Mutating a minibinder against a Brevundimonas plasmid stabilization protein

The target is a plasmid stabilization protein from Brevundimonas.

Target sequence: MRVVFSRGCETDLEQIADHIAKDSPRRALSFVRELRVAARALAREPESRPKATFDPRIRRSVYGAYNLYYAVLPGELRFLAIIHGSRADDAVLFDLVKR

Starting binder: MVSDEEINAFIRRYLRGDFGEVLELAFDFLEENYDKMTPDELKVQFRKAYERHALDNGEDYDDIDFEAADEVLTFVYKVLYGQ

Modelled complex:
């Protein structure tokens, strides 16, 4: 099963990595790697995590302080957003999924 | 030592494409091999590893972006093992 990051999710990754890099550029790079490793692990068990309350087609996984939102599609695990857990407002998440 | 600005520029450049596979392969390759050969030798051997990976996944040889492989490996090496 392929792992695919949507354009919005890629923007999320960029912003998170920029934030971490202010304190530790090495940690920013390793975080991006760790996140992709976690995404591949989810692709091996695509239905292992609970569905999001705002959309039953979307699943949510936690990595550190961040929530990963993804959809299980034919042959593909598509990551839609990566959002800090303190900022996960249902209304914001609902609008993100409409993209 | 790599500056914060260089890290940020690299991250922006590579997050938007098929960045994950090249980056992951470079990390894995360097974790195994960084102390076994010179940086120039690492680039040569990583090109071969990246070529094998791409061909095994059905890419045409003429479509393999060896320049991206060189750039990513060199940068990751510099960040992790550079002074």
């Amino acid at each position: 099963m392929r792992v695919v990051f949507s354009r919005g999710c890629e923007t999320d990754l960029e912003q998170i990595a920029d934030h971490i890099a202010k304190d530790s550029p090495r940690r920013a790079l390793s975080f991006v790697r760790e996140l992709r490793v976690a995404a591949r692990a989810l692709a091996r068990e695509p239905e292992s995590r609970p569905k999001a309350t705002f959309d039953p087609r979307i699943r949510r996984s936690v990595y550190g302080a961040y929530n990963l939102y993804y959809a299980v599609l034919p042959g593909e695990l598509r990551f839609l957003a990566i959002i800090h857990g303190s900022r996960a407002d249902d209304a914001v998440l609902f609008d993100l999924v409409k993209r | 030592m790599v500056s914060d600005e260089e890290i940020n520029a690299f991250i922006r450049r590579y997050l938007r494409g098929d960045f994950g596979e090249v980056l992951e392969l470079a990390f894995d390759f360097l974790e195994e091999n960084y102390d076994k050969m010179t940086p120039d030798e690492l680039k040569v051997q990583f090109r071969k590893a990246y070529e094998r990976h791409a061909l095994d996944n059905g890419e045409d040889y003429d479509d393999i972006d060896f320049e991206a492989a060189d750039e990513v490996l060199t940068f990751v090496y510099k960040v992790l093992y550079g002074q």

All structures and binding outcomes here are computer predictions rather than measurements.

1. The first variant is Ile7→Tyr, in the binder's first helix. The starting design has no reliable docked position, so Ile7 has no contacts to assign. On a quick pass, the mutation seems to hurt predicted binding. The tyrosine version cannot be placed reliably either, which leaves the drop unexplained. Ile7 stays.

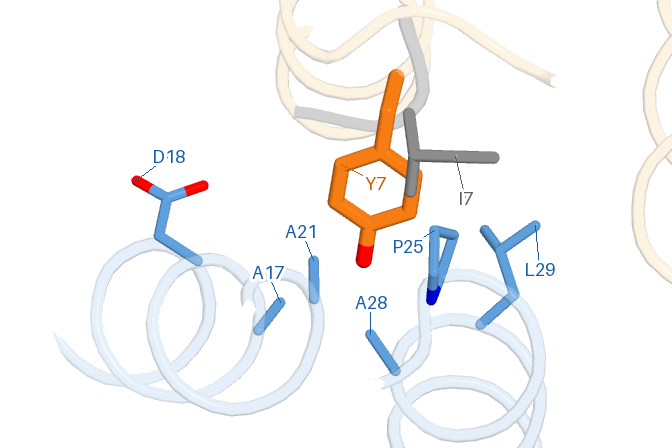
Ile7→Tyr, with the old side chain gray, the new one orange and target residues blue, including Ala21, Pro25 and Leu29. Only one of the repeated predictions is pictured each time, with dashes for its possible hydrogen bonds; the discussion ignores those that don't recur across predictions.

2. Asp4→Ala also changes helix 1 of the starting design, again with no known contacts. Put simply, it is predicted to make the binder stick far more tightly. The complex now has a well-defined arrangement, with Ala4 against target Ala21. A small, helix-friendly methyl group probably suits that nonpolar spot better than a carboxylate that prefers water. This becomes the best design so far.

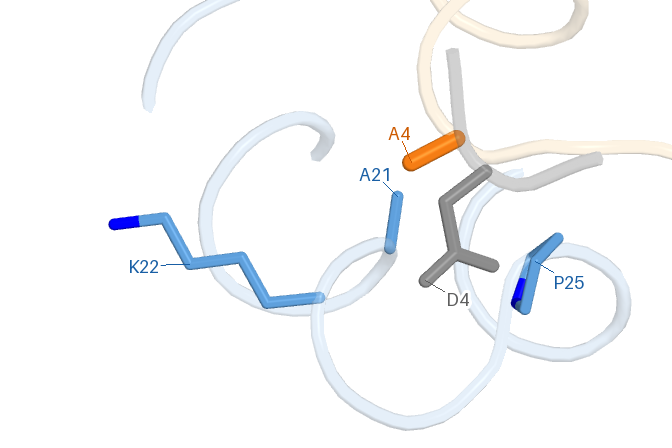
Asp4→Ala, with target Ala21, Lys22 and Pro25.

3. Leu80→Glu replaces a helix 4 leucine that rests against target Arg26. Following this mutation, modelled binding is greatly reduced. Glu80 still touches that arginine and forms a salt bridge with it, but binder Arg16 loses its bridge to target Glu14, and binder Phe27 leaves target Ser30. The new charge pair apparently cannot pay for the disturbance elsewhere, and Leu80 stays.

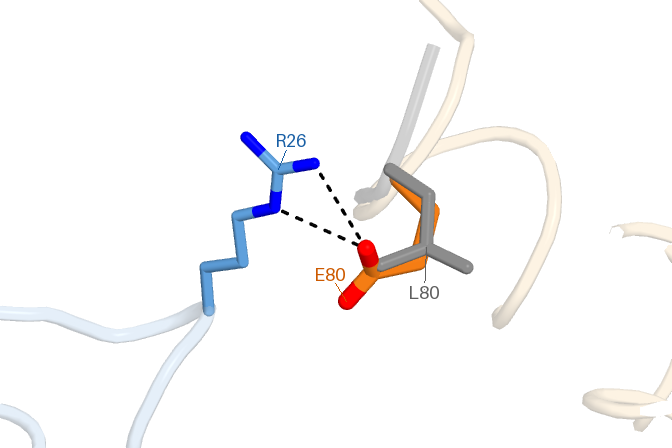
Leu80→Glu, with target Arg26.

4. Leu15→Met alters a loop residue lying against target Val32 and Arg36. Once it is in the sequence, affinity is expected to be much lower. Met15 keeps only the Val32 contact, and the backbone hydrogen bond from binder Gly20 to target Arg36 disappears, although binder Glu31 gains a salt bridge to target Arg33. The more flexible methionine may support this turn less well. Leucine is retained.

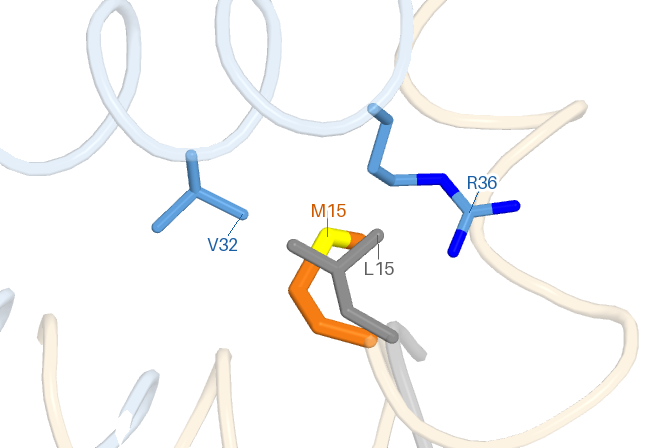
Leu15→Met, with target Val32 and Arg36.

5. Arg16→Met removes a loop charge that pairs with target Glu14, touches target Glu10 and sits near the like-charged target Arg7. At first look, it seems to hurt predicted binding badly, so it is dropped. Met16 touches Glu10 but cannot form a salt bridge. Binder Leu15 also shifts from target Val32 to Leu13, and binder Glu21 loses its bridge to target Arg40. That wider rearrangement may matter more than the missing charge itself.

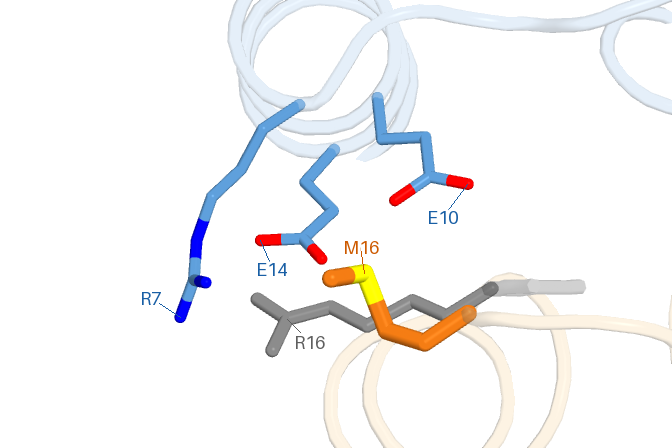
Arg16→Met, with target Arg7, Glu10 and Glu14.

6. Gly20→Ala adds a methyl group in helix 2, where the glycine backbone hydrogen-bonds to target Arg36. In short, the binder is predicted to hold on far less tightly. Ala20 touches Arg36 without the hydrogen bond, binder Glu24 stops packing against that arginine, and binder Glu21 loses its bridge to target Arg40. Even a methyl probably obstructs the close approach here, and glycine stays.

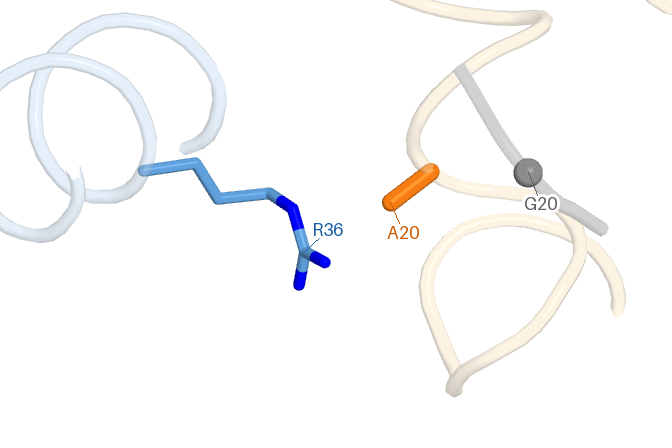
Gly20→Ala beside target Arg36, with the old binder laid onto the new pose.

7. Val2→Met changes a residue near the binder's N-terminus that only grazes target Pro25. After this mutation, computed binding falls sharply, and the binder no longer has a dependable placement. So faint an original contact does not explain so large a loss. Val2 is kept.

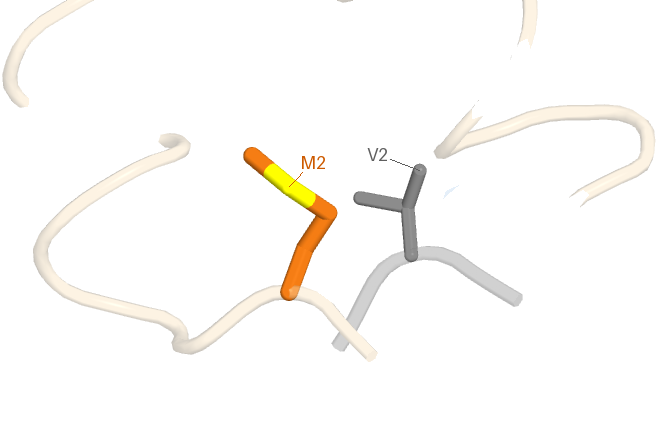
Val2→Met, with no target residue close enough to be drawn.

8. Ser3→Phe puts an aromatic ring at the next loop position, where serine just brushes target Pro25. With it in place, predicted affinity is much lower, and the docking again becomes uncertain. Serine often caps the start of a helix, so a lost cap or the added bulk could be responsible, though no contacts confirm either. Ser3 stays.

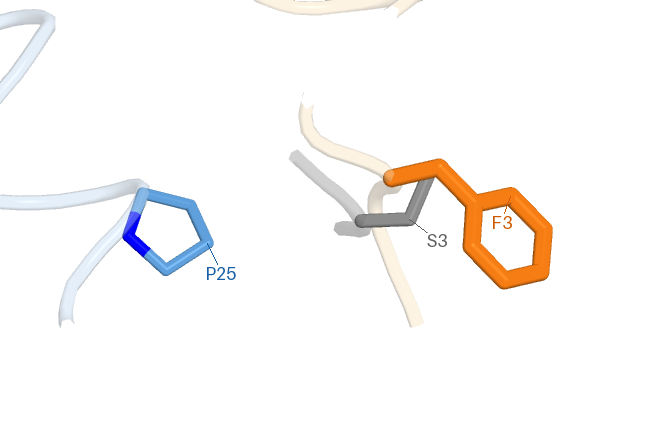
Ser3→Phe, with target Pro25.

9. Val44→Glu is in helix 3, where valine makes no lasting contact with the target. A quick check suggests it hurts predicted binding severely. Glu44 makes no lasting contact either, and the only change, binder Leu15 reaching target Leu13, does not explain the result. The charge might disturb the binder's own helix packing. The mutation is discarded.

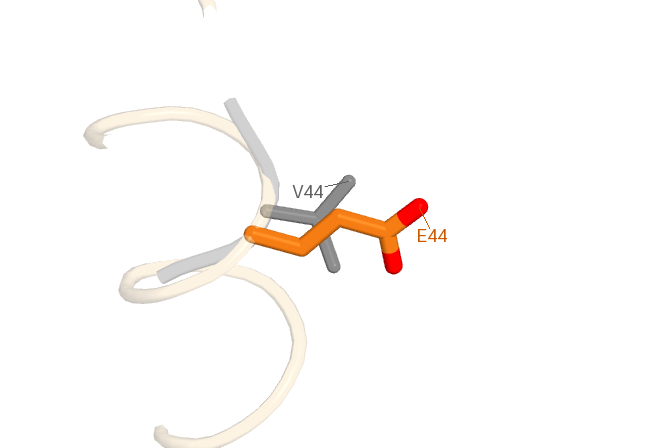
Val44→Glu, with no target residue near enough to show.

10. Glu21→Tyr replaces a helix 2 glutamate that lies against target Arg40 and forms a salt bridge with it. Put simply, the modelled binder sticks far more tightly. Tyr21 itself only skims target Arg36 and Arg40, but binder Glu24 now packs against Arg40, and binder Glu31 bridges to target Arg33. Binder Leu15 and Leu80 lose their packing with target Val32 and Arg26, respectively. The benefit may be indirect, with helix 2 settling better along the arginines. This variant, which also carries Ala4, becomes the best design so far.

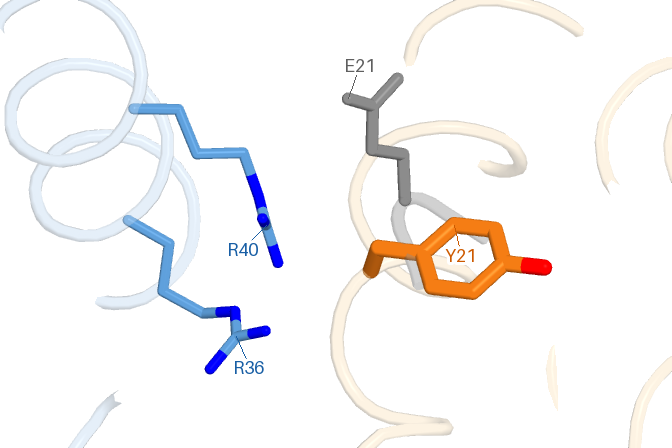
Glu21→Tyr, with target Arg36 and Arg40.

11. Ile7→Phe enlarges a helix 1 side chain that now sits on target Ala21 and Pro25. Following the swap, predicted binding is strongly reduced. Phe7 keeps both contacts and also reaches target Ala17, Ala28 and Leu29. However, binder Ala4, Asn8 and Phe10 lose their packing with target Ala21, Asp18 and Leu29, respectively. The ring probably acts as a wedge, gaining contacts at its neighbours' expense. Ile7 remains.

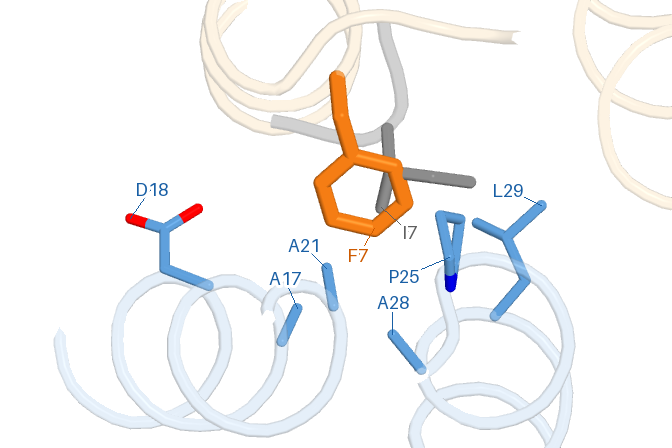
Ile7→Phe, with target Ala17, Asp18, Ala21, Pro25, Ala28 and Leu29.

12. Asn8→Val changes a helix 1 residue that touches and hydrogen-bonds to target Asp18. Once valine is in, expected affinity is about the same. Val8 keeps the packing without the hydrogen bond, while salt bridges from binder Arg12 to target Asp18 and from binder Arg16 to target Glu14 vanish. These polar links may add little net benefit, since water competes for them. Asn8 is kept.

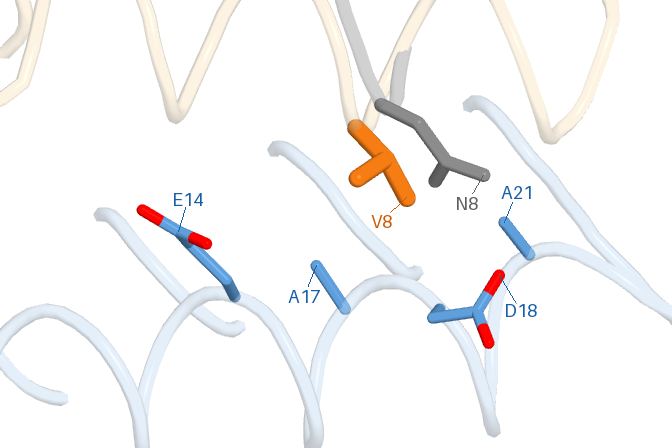
Asn8→Val, with target Glu14, Ala17, Asp18 and Ala21.

13. Ile7→Val trims a carbon from the side chain resting on target Ala21 and Pro25. On a quick pass, the prediction looks binding-neutral. Val7 keeps only the Pro25 contact. Taken with tyrosine and phenylalanine, this suggests that the position tolerates slight shrinkage better than an aromatic ring. With no gain, isoleucine stays.

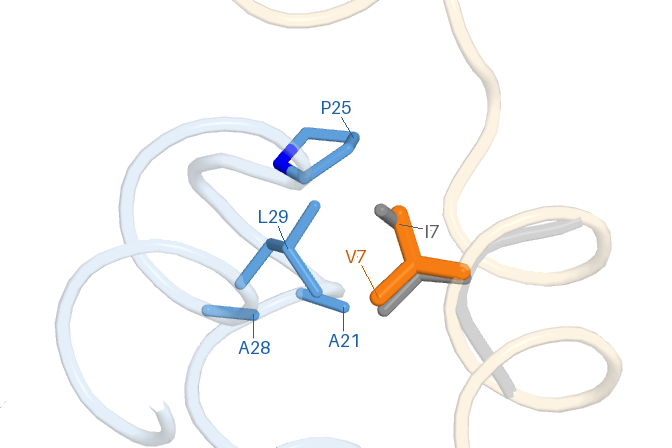
Ile7→Val, with target Ala21, Pro25, Ala28 and Leu29.

14. Glu31→Arg reverses a helix 2 charge that pairs with target Arg33. In plain terms, the binder is predicted to stick about as well as before. Arg31 now puts a positive charge near that arginine, so the original bridge is probably peripheral, and the flexible side chains may have room to avoid each other. Glu31 is retained.

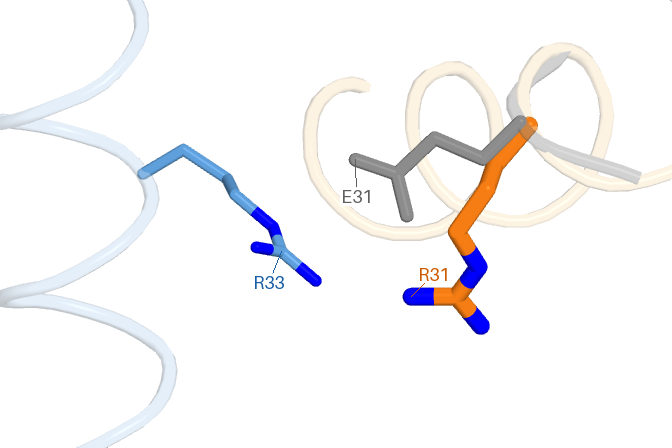
Glu31→Arg, with target Arg33.

15. Arg16→His shortens the loop residue that touches target Glu10 and bridges to target Glu14. Following this mutation, computed binding is essentially unaltered. His16 hardly reaches Glu10 and has no salt bridge, again suggesting that the bridge is dispensable in this design. Methionine was tried before Tyr21 was present, so its different outcome could reflect either the side chain or the background. Arg16 stays.

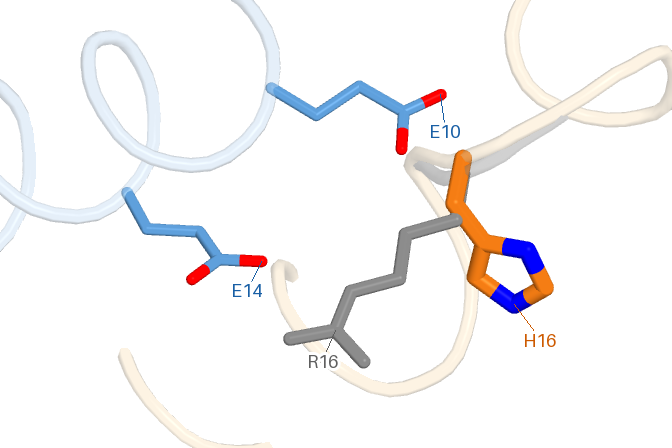
Arg16→His, with target Glu10 and Glu14.

16. Glu24→Ser cuts back a helix 2 residue that lies against target Arg36, Val37 and Arg40 and forms salt bridges with both arginines. Once serine is in the sequence, predicted affinity is far lower, and no trustworthy docked arrangement remains. Serine has neither the reach nor the charge of glutamate, so the mutation likely removes an anchor. Glu24 is kept.

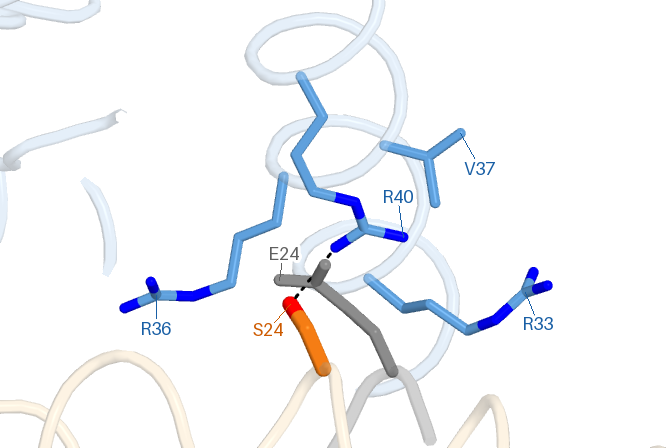
Glu24→Ser, with target Arg33, Arg36, Val37 and Arg40.

The best design overall is Asp4→Ala/Glu21→Tyr, which has a confidently modelled interface and is predicted to bind far better than the start.

Final binder: MVSAEEINAFIRRYLRGDFGYVLELAFDFLEENYDKMTPDELKVQFRKAYERHALDNGEDYDDIDFEAADEVLTFVYKVLYGQ

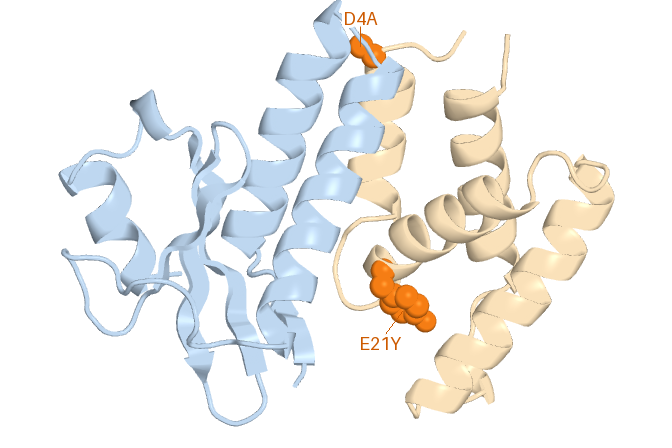
The whole final complex, with the target pale blue, the binder pale orange and the side chains from Asp4→Ala/Glu21→Tyr as orange spheres.

Against the target's nonpolar patch at Ala21 and Pro25, the predictions favor compact side chains on binder helix 1: alanine at position 4 and isoleucine or valine at 7. Nearby, binder Phe10, Leu23, Phe27, Phe75 and Val79 gather around target Leu29, though none of them was mutated to test its contribution.

At target Arg36 and Arg40, the predictions favor glutamate at binder position 24 to pair with both charges, glycine at 20 for a close backbone approach, and tyrosine over glutamate at 21. The polar contacts of binder Asn8, Arg16 and Glu31 look more negotiable, since the final design tolerates valine, histidine and arginine there, respectively.

The changes to avoid in the binder, as modelled, are aromatic rings at 3 and 7, methionine at 2, 15 and 16, and glutamate in place of the hydrophobic residues at 44 and 80. Extra contacts at the mutated position are a poor guide, so check whether the rest of the interface stays seated.